Reading a nanobody interface with the ribonuclease P protein

The starting design is a 113-residue nanobody that rests its three binding loops, the CDRs, and part of its framework against helices and a loop of its target. That target is the protein component of ribonuclease P from Actinomycetota. All structures and binding effects here are computed, not measured.

Target sequence: MLGSESRLRRAGEFRDTMRQGVRAGRSCLVMHARKTELPPSRAGFIVSKAVGKAVVRNRVKRQLRHLAAAALPATPFPVDLVVRALPEASSGDLRTEFETALTACLNRLAA

Starting nanobody: QVQLQESGGGLVQAGGSLRLSCAASGNPISNYNIGWYRQAPGKEREFVAAIFINGVLDYADSVKGRFTISRDNAKNTVYLQMNSLKPEDTAVYYCASVGLGYWGQGTQVTVSS

Predicted complex (target, then binder):
Amino acid sequence: MLGSESRLRRAGEFRDTMRQGVRAGRSCLVMHARKTELPPSRAGFIVSKAVGKAVVRNRVKRQLRHLAAAALPATPFPVDLVVRALPEASSGDLRTEFETALTACLNRLAA
Amino acid sequence: QVQLQESGGGLVQAGGSLRLSCAASGNPISNYNIGWYRQAPGKEREFVAAIFINGVLDYADSVKGRFTISRDNAKNTVYLQMNSLKPEDTAVYYCASVGLGYWGQGTQVTVSS
């Protein structure tokens, strides 16, 4: 599970990541990623009502949290991620799209 | 989607060298950012080095100047050349897809003083 130290919670952190970070769009999600100075790497999620009813939104959110929990320990430098689910997230391949989006983001962040 | 298998670990004297290999199957290794991580007994797994799809290299400060990561796309393999080894480099070394959680099984490196 994604622990509290690895969660983005504040609106400013979401905005900074989306404004300053690199972006990768996919059919069922959009990922933003930004390098940070200190561990741990963290993730935040945006799952709006456009994705579906509460049961669907909670399922999508849980799936994204599981993917982030596996991913964040394997980052080579500290990052903040913001993952926004699109309406297609209810039926899409979240794993593949999360993985390819993160691969692209990390590739661009490397210096 | 990708399977990774490490090899090349072993016992070596301080000051010596080893080359680790990370062979990929199931997908071309060039599709992934590939990294080496290590875990010593009682410690958390730590980042060692990475080679990104775009060719950028990244190293932990503790290994800069001693370790070199490289990729051979024809052999579908990423290498970690470890020179000037120290006892504190003793660990199980894992290769992984950076940020994705596809891990190899690990190979033991032991550096005797």
């Amino acid at each position: 599970m994604l622990g509290s130290e690895s969660r983005l919670r504040r609106a400013g952190e979401f905005r900074d990541t989306m404004r300053q970070g690199v972006r990768a769009g996919r059919s069922c999600l959009v990922m933003h990623a930004r390098k940070t100075e200190l561990p741990p790497s963290r993730a935040g999620f945006i799952v709006s009502k456009a994705v579906g009813k509460a049961v669907v939104r909670n399922r999508v959110k849980r799936q994204l949290r599981h993917l982030a929990a596996a991913a964040l320990p394997a980052t080579p430098f500290p990052v903040d991620l913001v993952v926004r689910a699109l309406p297609e997230a209810s039926s899409g391949d979240l794993r593949t799209e999360f993985e390819t989006a993160l691969t692209a983001c990390l590739n661009r962040l490397a210096a | 989607q990708v399977q990774l298998q490490e090899s090349g670990g072993g016992l070596v004297q301080a000051g010596g060298s080893l080359r680790l290999s990370c062979a990929a199957s199931g997908n071309p290794i060039s599709n992934y950012n590939i990294g080496w991580y290590r875990q010593a007994p009682g410690k958390e797994r730590e980042f060692v080095a990475a080679i990104f799809i775009n060719g950028v290299l990244d190293y932990a400060d503790s290994v800069k100047g001693r370790f070199t990561i490289s990729r051979d796309n024809a052999k579908n393999t990423v290498y970690l050349q470890m020179n000037s080894l120290k006892p504190e480099d003793t660990a199980v070394y894992y290769c992984a897809s950076v940020g994705l959680g596809y891990w190899g099984q690990g190979t033991q490196v032991t550096v005797s003083s």

Numbering runs sequentially along each chain, without an antibody scheme. The binder's framework residues Tyr37 and Trp103 lie against target Ala74, while its Phe47, Phe52 and Val98 gather around target Pro76. CDR1 hydrogen-bonds to target Thr103, CDR2 to target Asn107, and CDR3 to target Ala74 and Glu99. Every mutation is in the binder, and each mutant is compared with the reference, the best design so far.

In CDR2, Phe52 touches target Pro76, Leu106 and Ala110. Would the Phe52Ile mutant be preferred over the starting design?

Result: No, the reference is predicted to bind far better. The mutant has no reliable modelled placement on the target. The smaller, branched isoleucine probably cannot span this nonpolar patch as the ring does.

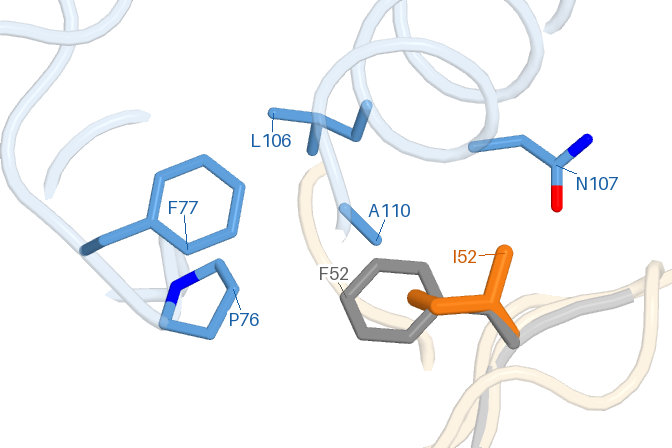
Phe52Ile laid onto the reference pose, with the old side chain gray, the new one orange, and target residues including Pro76, Leu106 and Ala110 blue. Here and below, any dashes link polar atoms that lie close in one sampled model; the text goes by what most predictions agree on, which may be fewer bonds.

Also in CDR2, Asn54 lies against target Asn107 and hydrogen-bonds to it, while Asp58 only grazes target Pro76 and Phe77. After Asn54Ser+Asp58Tyr, does binding go down?

Result: No, predicted binding goes up, and this mutant becomes the reference. Ser54 still hydrogen-bonds to target Asn107, Tyr58 settles against target Phe77, and binder Tyr102 gains a hydrogen bond to target Arg95. An aromatic ring plausibly suits Phe77 better than a carboxylate does, though neither mutation is tested alone.

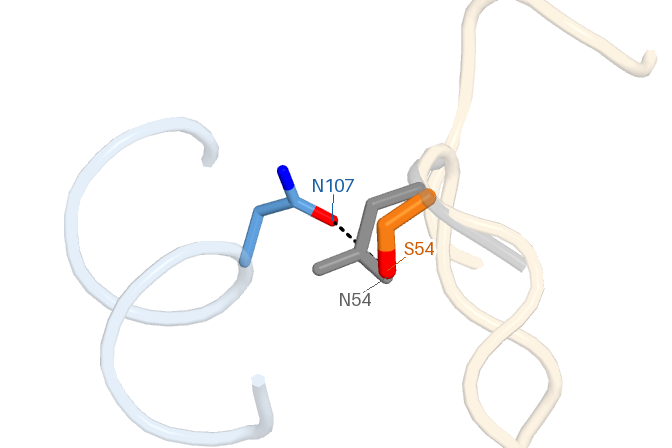
Asn54Ser beside target Asn107.

Binder Tyr58 now touches target Phe77, and Gly99 in CDR3 shares a backbone-to-backbone hydrogen bond with target Ala74. Does Tyr58Leu+Gly99Met do anything to binding?

Result: Yes, it greatly weakens predicted binding. No dependable pose emerges from which to read contacts. Losing the ring, crowding the glycine site, or both could be responsible.

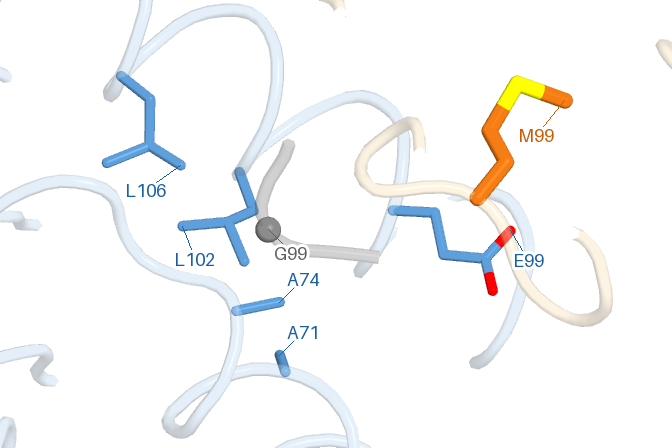
Gly99Met laid onto the reference pose, near target Ala71, Ala74 and Leu102.

Val98 in CDR3 rests on target Pro76. Would Val98Glu be expected to raise or lower binding?

Result: Lower it, most likely by a lot. The modelled placement becomes uncertain. Glutamate probably pays heavily for bringing a charge out of water into a largely nonpolar site.

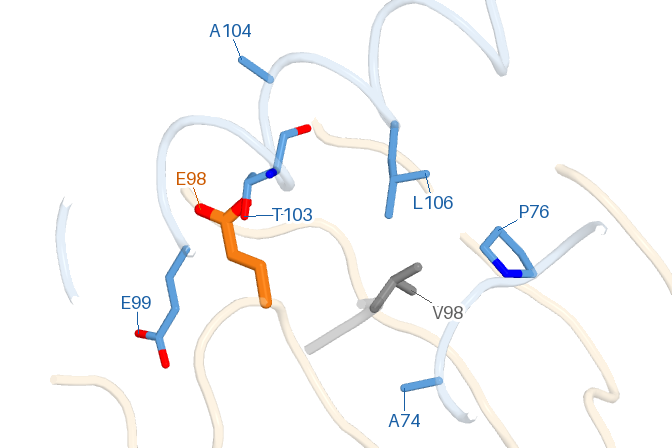
Val98Glu laid onto the reference pose, near target Ala74, Pro76 and Leu106.

In CDR1, Asn33 hydrogen-bonds to the backbone of target Thr103 and touches target Asn107, while binder Val98 meets target Pro76. Would swapping the reference for Asn33His+Val98Phe improve the design?

Result: No, it is a large predicted setback. His33 keeps the old contacts, but Phe98 lies against target Ala74 and Leu106 instead of Pro76, and binder Ile53 and Ser54 lose their hydrogen bonds to target Asn107. The added bulk at either site may push CDR2 out of position.

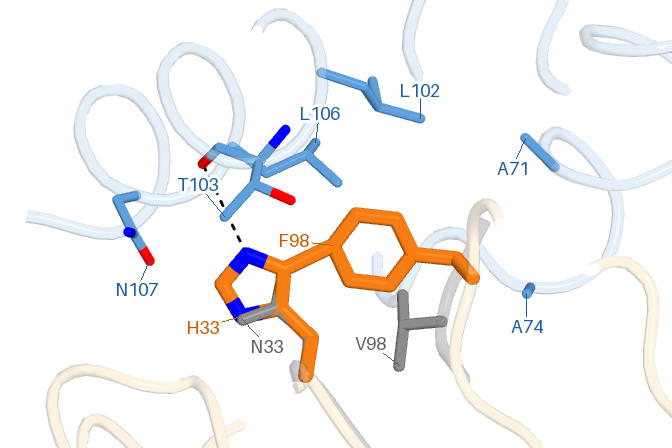
Asn33His+Val98Phe near target Ala74, Thr103, Leu106 and Asn107, with the old binder laid onto the new pose.

Binder Gly99 meets target Ala74 through its backbone. Would Gly99Leu be preferred over the reference?

Result: No, the reference is expected to bind much better. The mutant finds no convincing pose. Together with the mutant carrying methionine here, this suggests that the loop passes too close to the target to fit a large side chain.

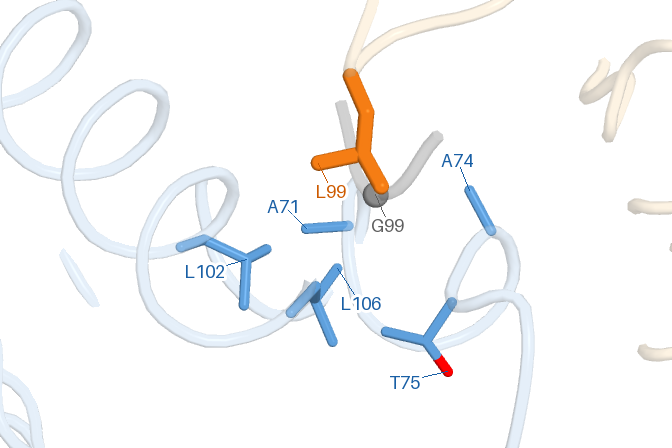
Gly99Leu near target Ala71, Ala74, Leu102 and Leu106.

Asn31 in CDR1 makes no consistent contact with the target. After Asn31Ser, does binding go down?

Result: No, computed binding goes up, and Ser31 joins the reference. Serine makes no lasting contact either, so the contacts do not explain the gain.

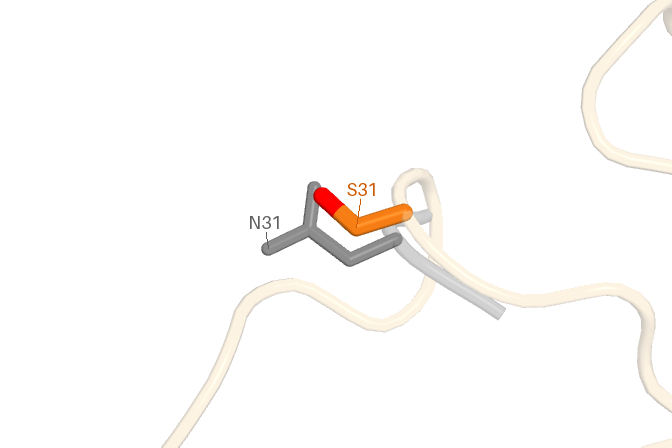
Asn31Ser, with no target residue close enough to be drawn.

Binder Val98 still sits against target Pro76. Does Val98Ile, which adds just one carbon, do anything to binding?

Result: Yes, it weakens predicted binding. Ile98 keeps the proline contact, but binder Tyr102 loses its hydrogen bond to target Arg95. The site seems snug enough that a little extra volume shifts CDR3.

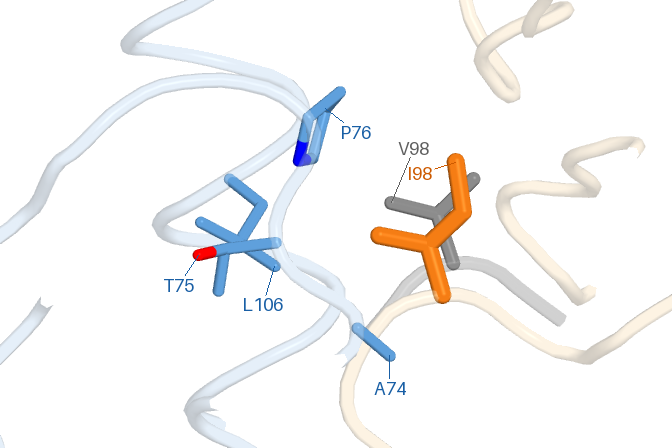
Val98Ile beside target Ala74, Thr75, Pro76 and Leu106.

Val56 in CDR2 touches target Ala110, and binder Val98 touches target Pro76. Would Val56Tyr+Val98Ile be expected to raise or lower binding?

Result: Lower it, most likely. Both new residues keep those partners, but target Ala74 loses its contacts with binder Gly99 and Trp103, and the bond from binder Tyr102 to target Arg95 goes again. Since Val98Ile is unfavorable alone, the effect of Tyr56 remains unclear.

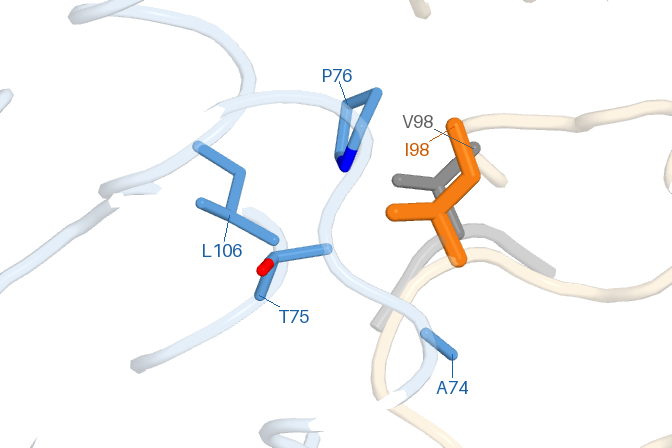
Val98Ile in the double mutant, beside target Ala74, Pro76 and Leu106.

Binder Ser54 hydrogen-bonds to target Asn107, and Leu100 in CDR3 leans on target Glu99. Would switching to Ser54Arg+Leu100Phe improve the design?

Result: Yes, it is a predicted improvement and becomes the reference. Arg54 keeps the backbone hydrogen bond and lies against target Asn107, while Phe100 stays on target Glu99. Binder Ala50, Phe52 and Ile53 gain contacts with target Pro76, Phe77 and Asn107, respectively. A closer CDR2 fit may outweigh what is lost: binder Asn33 no longer touches target Asn107, and binder Gly99 gives up its bond to target Ala74.

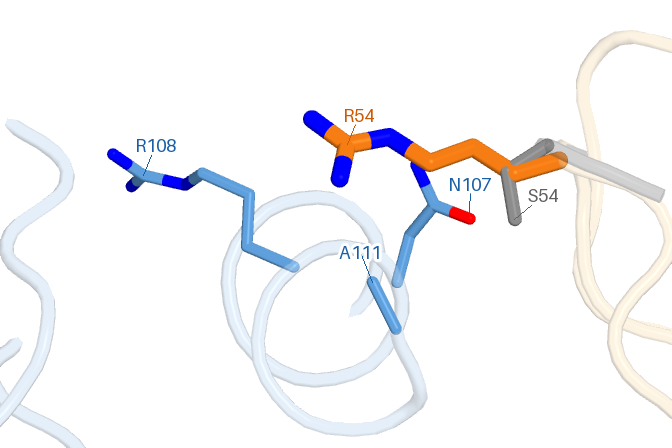
Ser54Arg near target Asn107, Arg108 and Ala111.

In this reference, binder Tyr58 hydrogen-bonds to target Lys35 and touches target Phe77 and Ala110. Tyr102 in CDR3 lies against target Arg95 and Glu99, hydrogen-bonding to the latter. Would Tyr58Arg+Tyr102Asn be preferred?

Result: No, the reference is modelled to bind far better. Arg58 still touches target Phe77 but brings its positive charge near target Lys35, and Asn102 has no stable partner. Binder Ala50 and Ile53 lose their packing too. Repulsion and lost aromatic contact may both contribute.

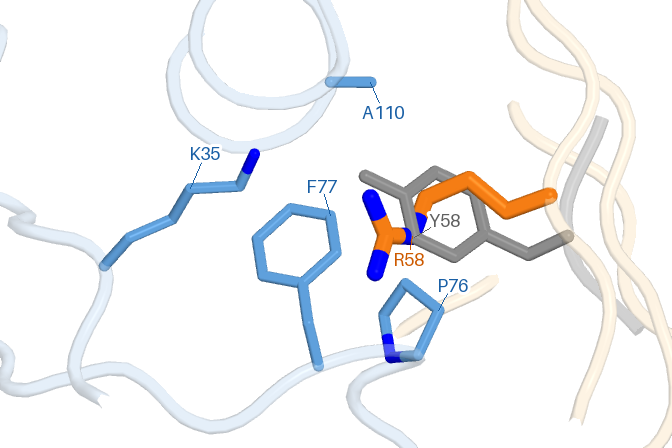
Tyr58Arg near target Lys35, Pro76, Phe77 and Ala110.

Binder Arg54 lies against target Asn107, while Gly101 in CDR3 scarcely reaches target Ala70. After Arg54Ser+Gly101Pro, does binding go down?

Result: Yes, predicted binding goes down. Pro101 gains contact with target Ala74, but Ser54 keeps only the backbone bond to target Asn107, and binder Ile53 stops packing there. The new contact apparently does not make up for a looser CDR2.

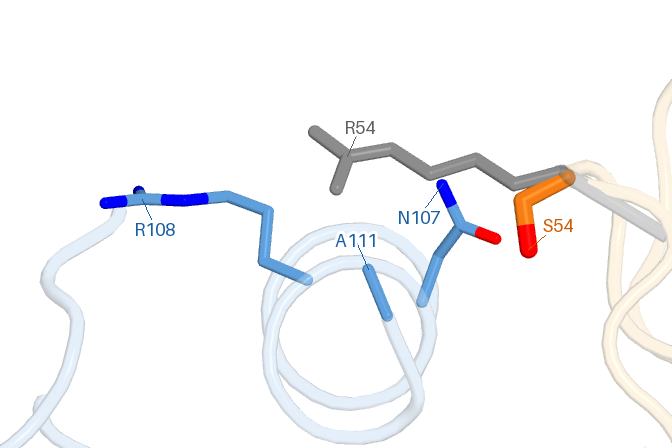
Arg54Ser in the double mutant, near target Asn107, Arg108 and Ala111.

Binder Arg54 offers target Asn107 both packing and a backbone hydrogen bond. Would Arg54Ser alone be expected to raise or lower binding?

Result: Lower it, most likely. Serine adds a hydrogen bond to target Asn107, yet neither it nor binder Ile53 packs there, and binder Ala50 leaves target Pro76. This isolates a benefit of arginine, whose long side chain may seat CDR2 better than an extra hydrogen bond can.

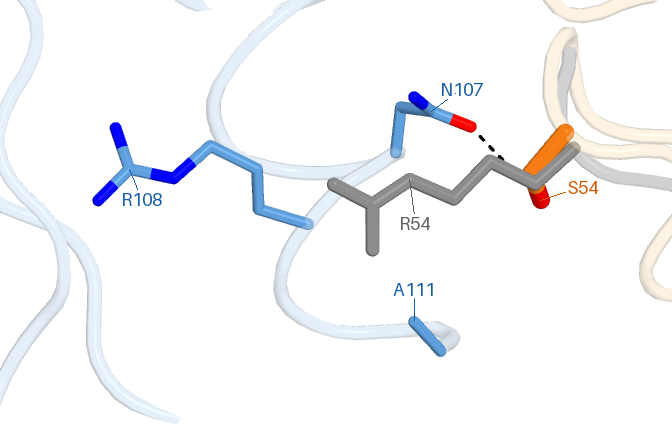
Arg54Ser near target Asn107, Arg108 and Ala111.

Binder Phe100 rests on target Glu99, and its neighbor Gly101 just brushes target Ala70. Would Phe100Tyr+Gly101Ile improve on the reference?

Result: No, it is a large computed setback. Tyr100 stays on target Glu99, and Ile101 reaches target Leu67, Ala70, Ala71 and Glu99, with a backbone bond to the last. Target Thr103 gains a hydrogen bond from binder Val98 but loses the one from binder Asn33, while binder Ala50 and Phe52 leave target Pro76 and Phe77, respectively. The bulkier CDR3 may gain its contacts by tilting the rest of the binder.

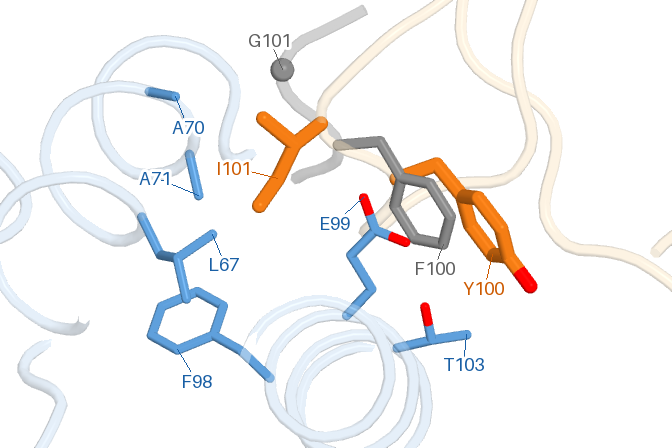
Phe100Tyr+Gly101Ile near target Leu67, Ala70, Ala71 and Glu99.

In CDR2, Ala50 touches target Pro76 and Arg54 touches target Asn107. Would Ala50Val+Arg54Ser be preferred over the reference?

Result: No, the reference is predicted to bind much better. Val50 touches target Pro76, but binder Val98 no longer does, and binder positions 53 and 54 stop packing against target Asn107. New CDR3 contacts with target Thr100 and Thr103 do not compensate. The drop exceeds that of Arg54Ser alone, suggesting that valine crowds the proline site.

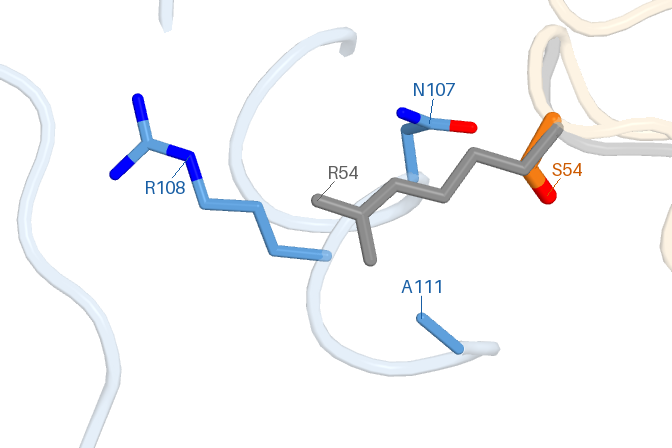
The Arg54Ser site of this mutant, near target Asn107, Arg108 and Ala111.

Binder Arg54 holds target Asn107, and binder Tyr102 spans target Arg95 and Glu99. After Arg54Met+Tyr102Arg, does binding go down?

Result: Yes, predicted binding falls sharply. Arg102 forms a salt bridge with target Glu99 but sits near the like charge of target Arg95. Met54 makes no sustained contact, and binder Asn33 and Ile53 lose their hydrogen bonds to the target. Repulsion may offset the salt bridge while CDR2 loosens, though the effects cannot be separated.

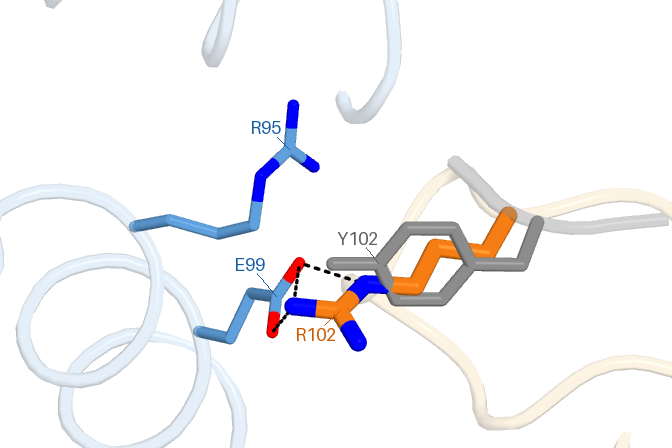
Tyr102Arg beside target Arg95 and Glu99.

Binder Arg54 rests on target Asn107, whereas binder Gly101 hardly meets target Ala70. Does Arg54Ser+Gly101Tyr do anything to binding?

Result: Yes, it greatly weakens computed binding. Tyr101 lies against target Ala71 and Ala74, and contacts appear elsewhere with target Thr103 and Asn107, but Ser54 almost loses touch with the latter. The loss is larger than with Arg54Ser alone, so the ring may act as a wedge.

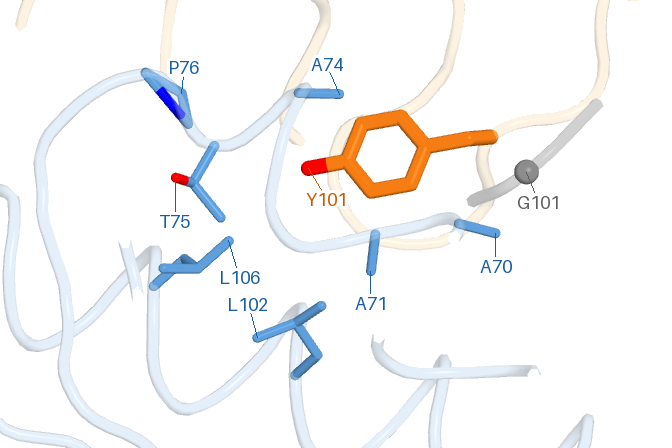
Gly101Tyr near target Ala70, Ala71, Ala74 and Pro76.

Binder Asn33 hydrogen-bonds to the backbone of target Thr103, and binder Phe100 touches target Glu99. Would Asn33Ser+Phe100Leu be expected to raise or lower binding?

Result: Lower it, most likely. Leu100 keeps its partner and binder Gly99 regains its bond to target Ala74. Ser33 bonds to target Asn107 instead of Thr103, binder Ile53 loses its own bond to that asparagine, and CDR2 packs less against target Pro76 and Phe77. Either mutation could be unsettling CDR2.

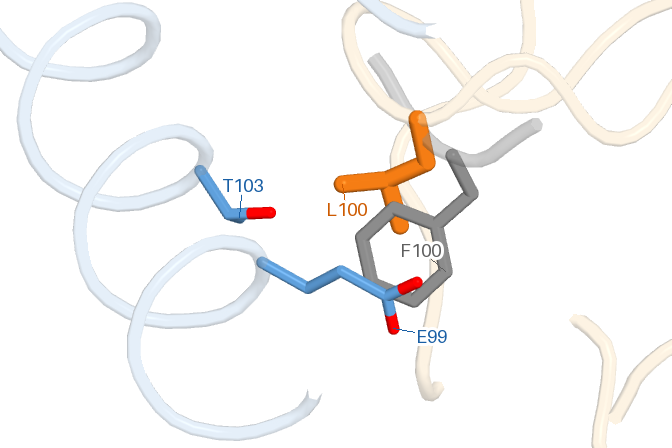
Phe100Leu near target Glu99 and Thr103.

The best design overall carries Asn31Ser+Asn54Arg+Asp58Tyr+Leu100Phe. It is predicted to bind far better than the starting nanobody, and its interface is modelled with confidence.

Final sequence: QVQLQESGGGLVQAGGSLRLSCAASGNPISSYNIGWYRQAPGKEREFVAAIFIRGVLYYADSVKGRFTISRDNAKNTVYLQMNSLKPEDTAVYYCASVGFGYWGQGTQVTVSS

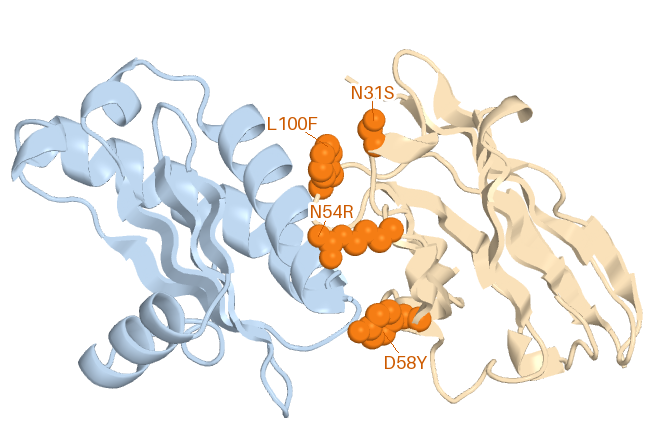
The whole final complex, with the target pale blue, the binder pale orange, and side chains that differ from the start as orange spheres.

The predictions favor a closely fitted nonpolar cradle for target Pro76, made of binder Phe47, a small Ala50, an aromatic Phe52 and a compact Val98. Beside it, binder Tyr37 and Trp103 cover target Ala74. Along the target helix, they favor binder Asn33 bonded to target Thr103, and binder Ile53 and Arg54 holding target Asn107 through both backbone bonds and packing. Serine is preferred at binder position 31, for no evident structural reason.

The favored design also places rings at binder Tyr58, by target Lys35 and Phe77, and at binder Phe100 and Tyr102, by target Glu99, although these positions are only ever changed in combinations. The predictions argue against charge or extra bulk at binder position 98, larger side chains in place of its Ala50, Gly99 or Gly101, and probably positive charges near target Lys35 or Arg95. New contacts seem to help only when CDR2 and the cradle around the proline stay seated.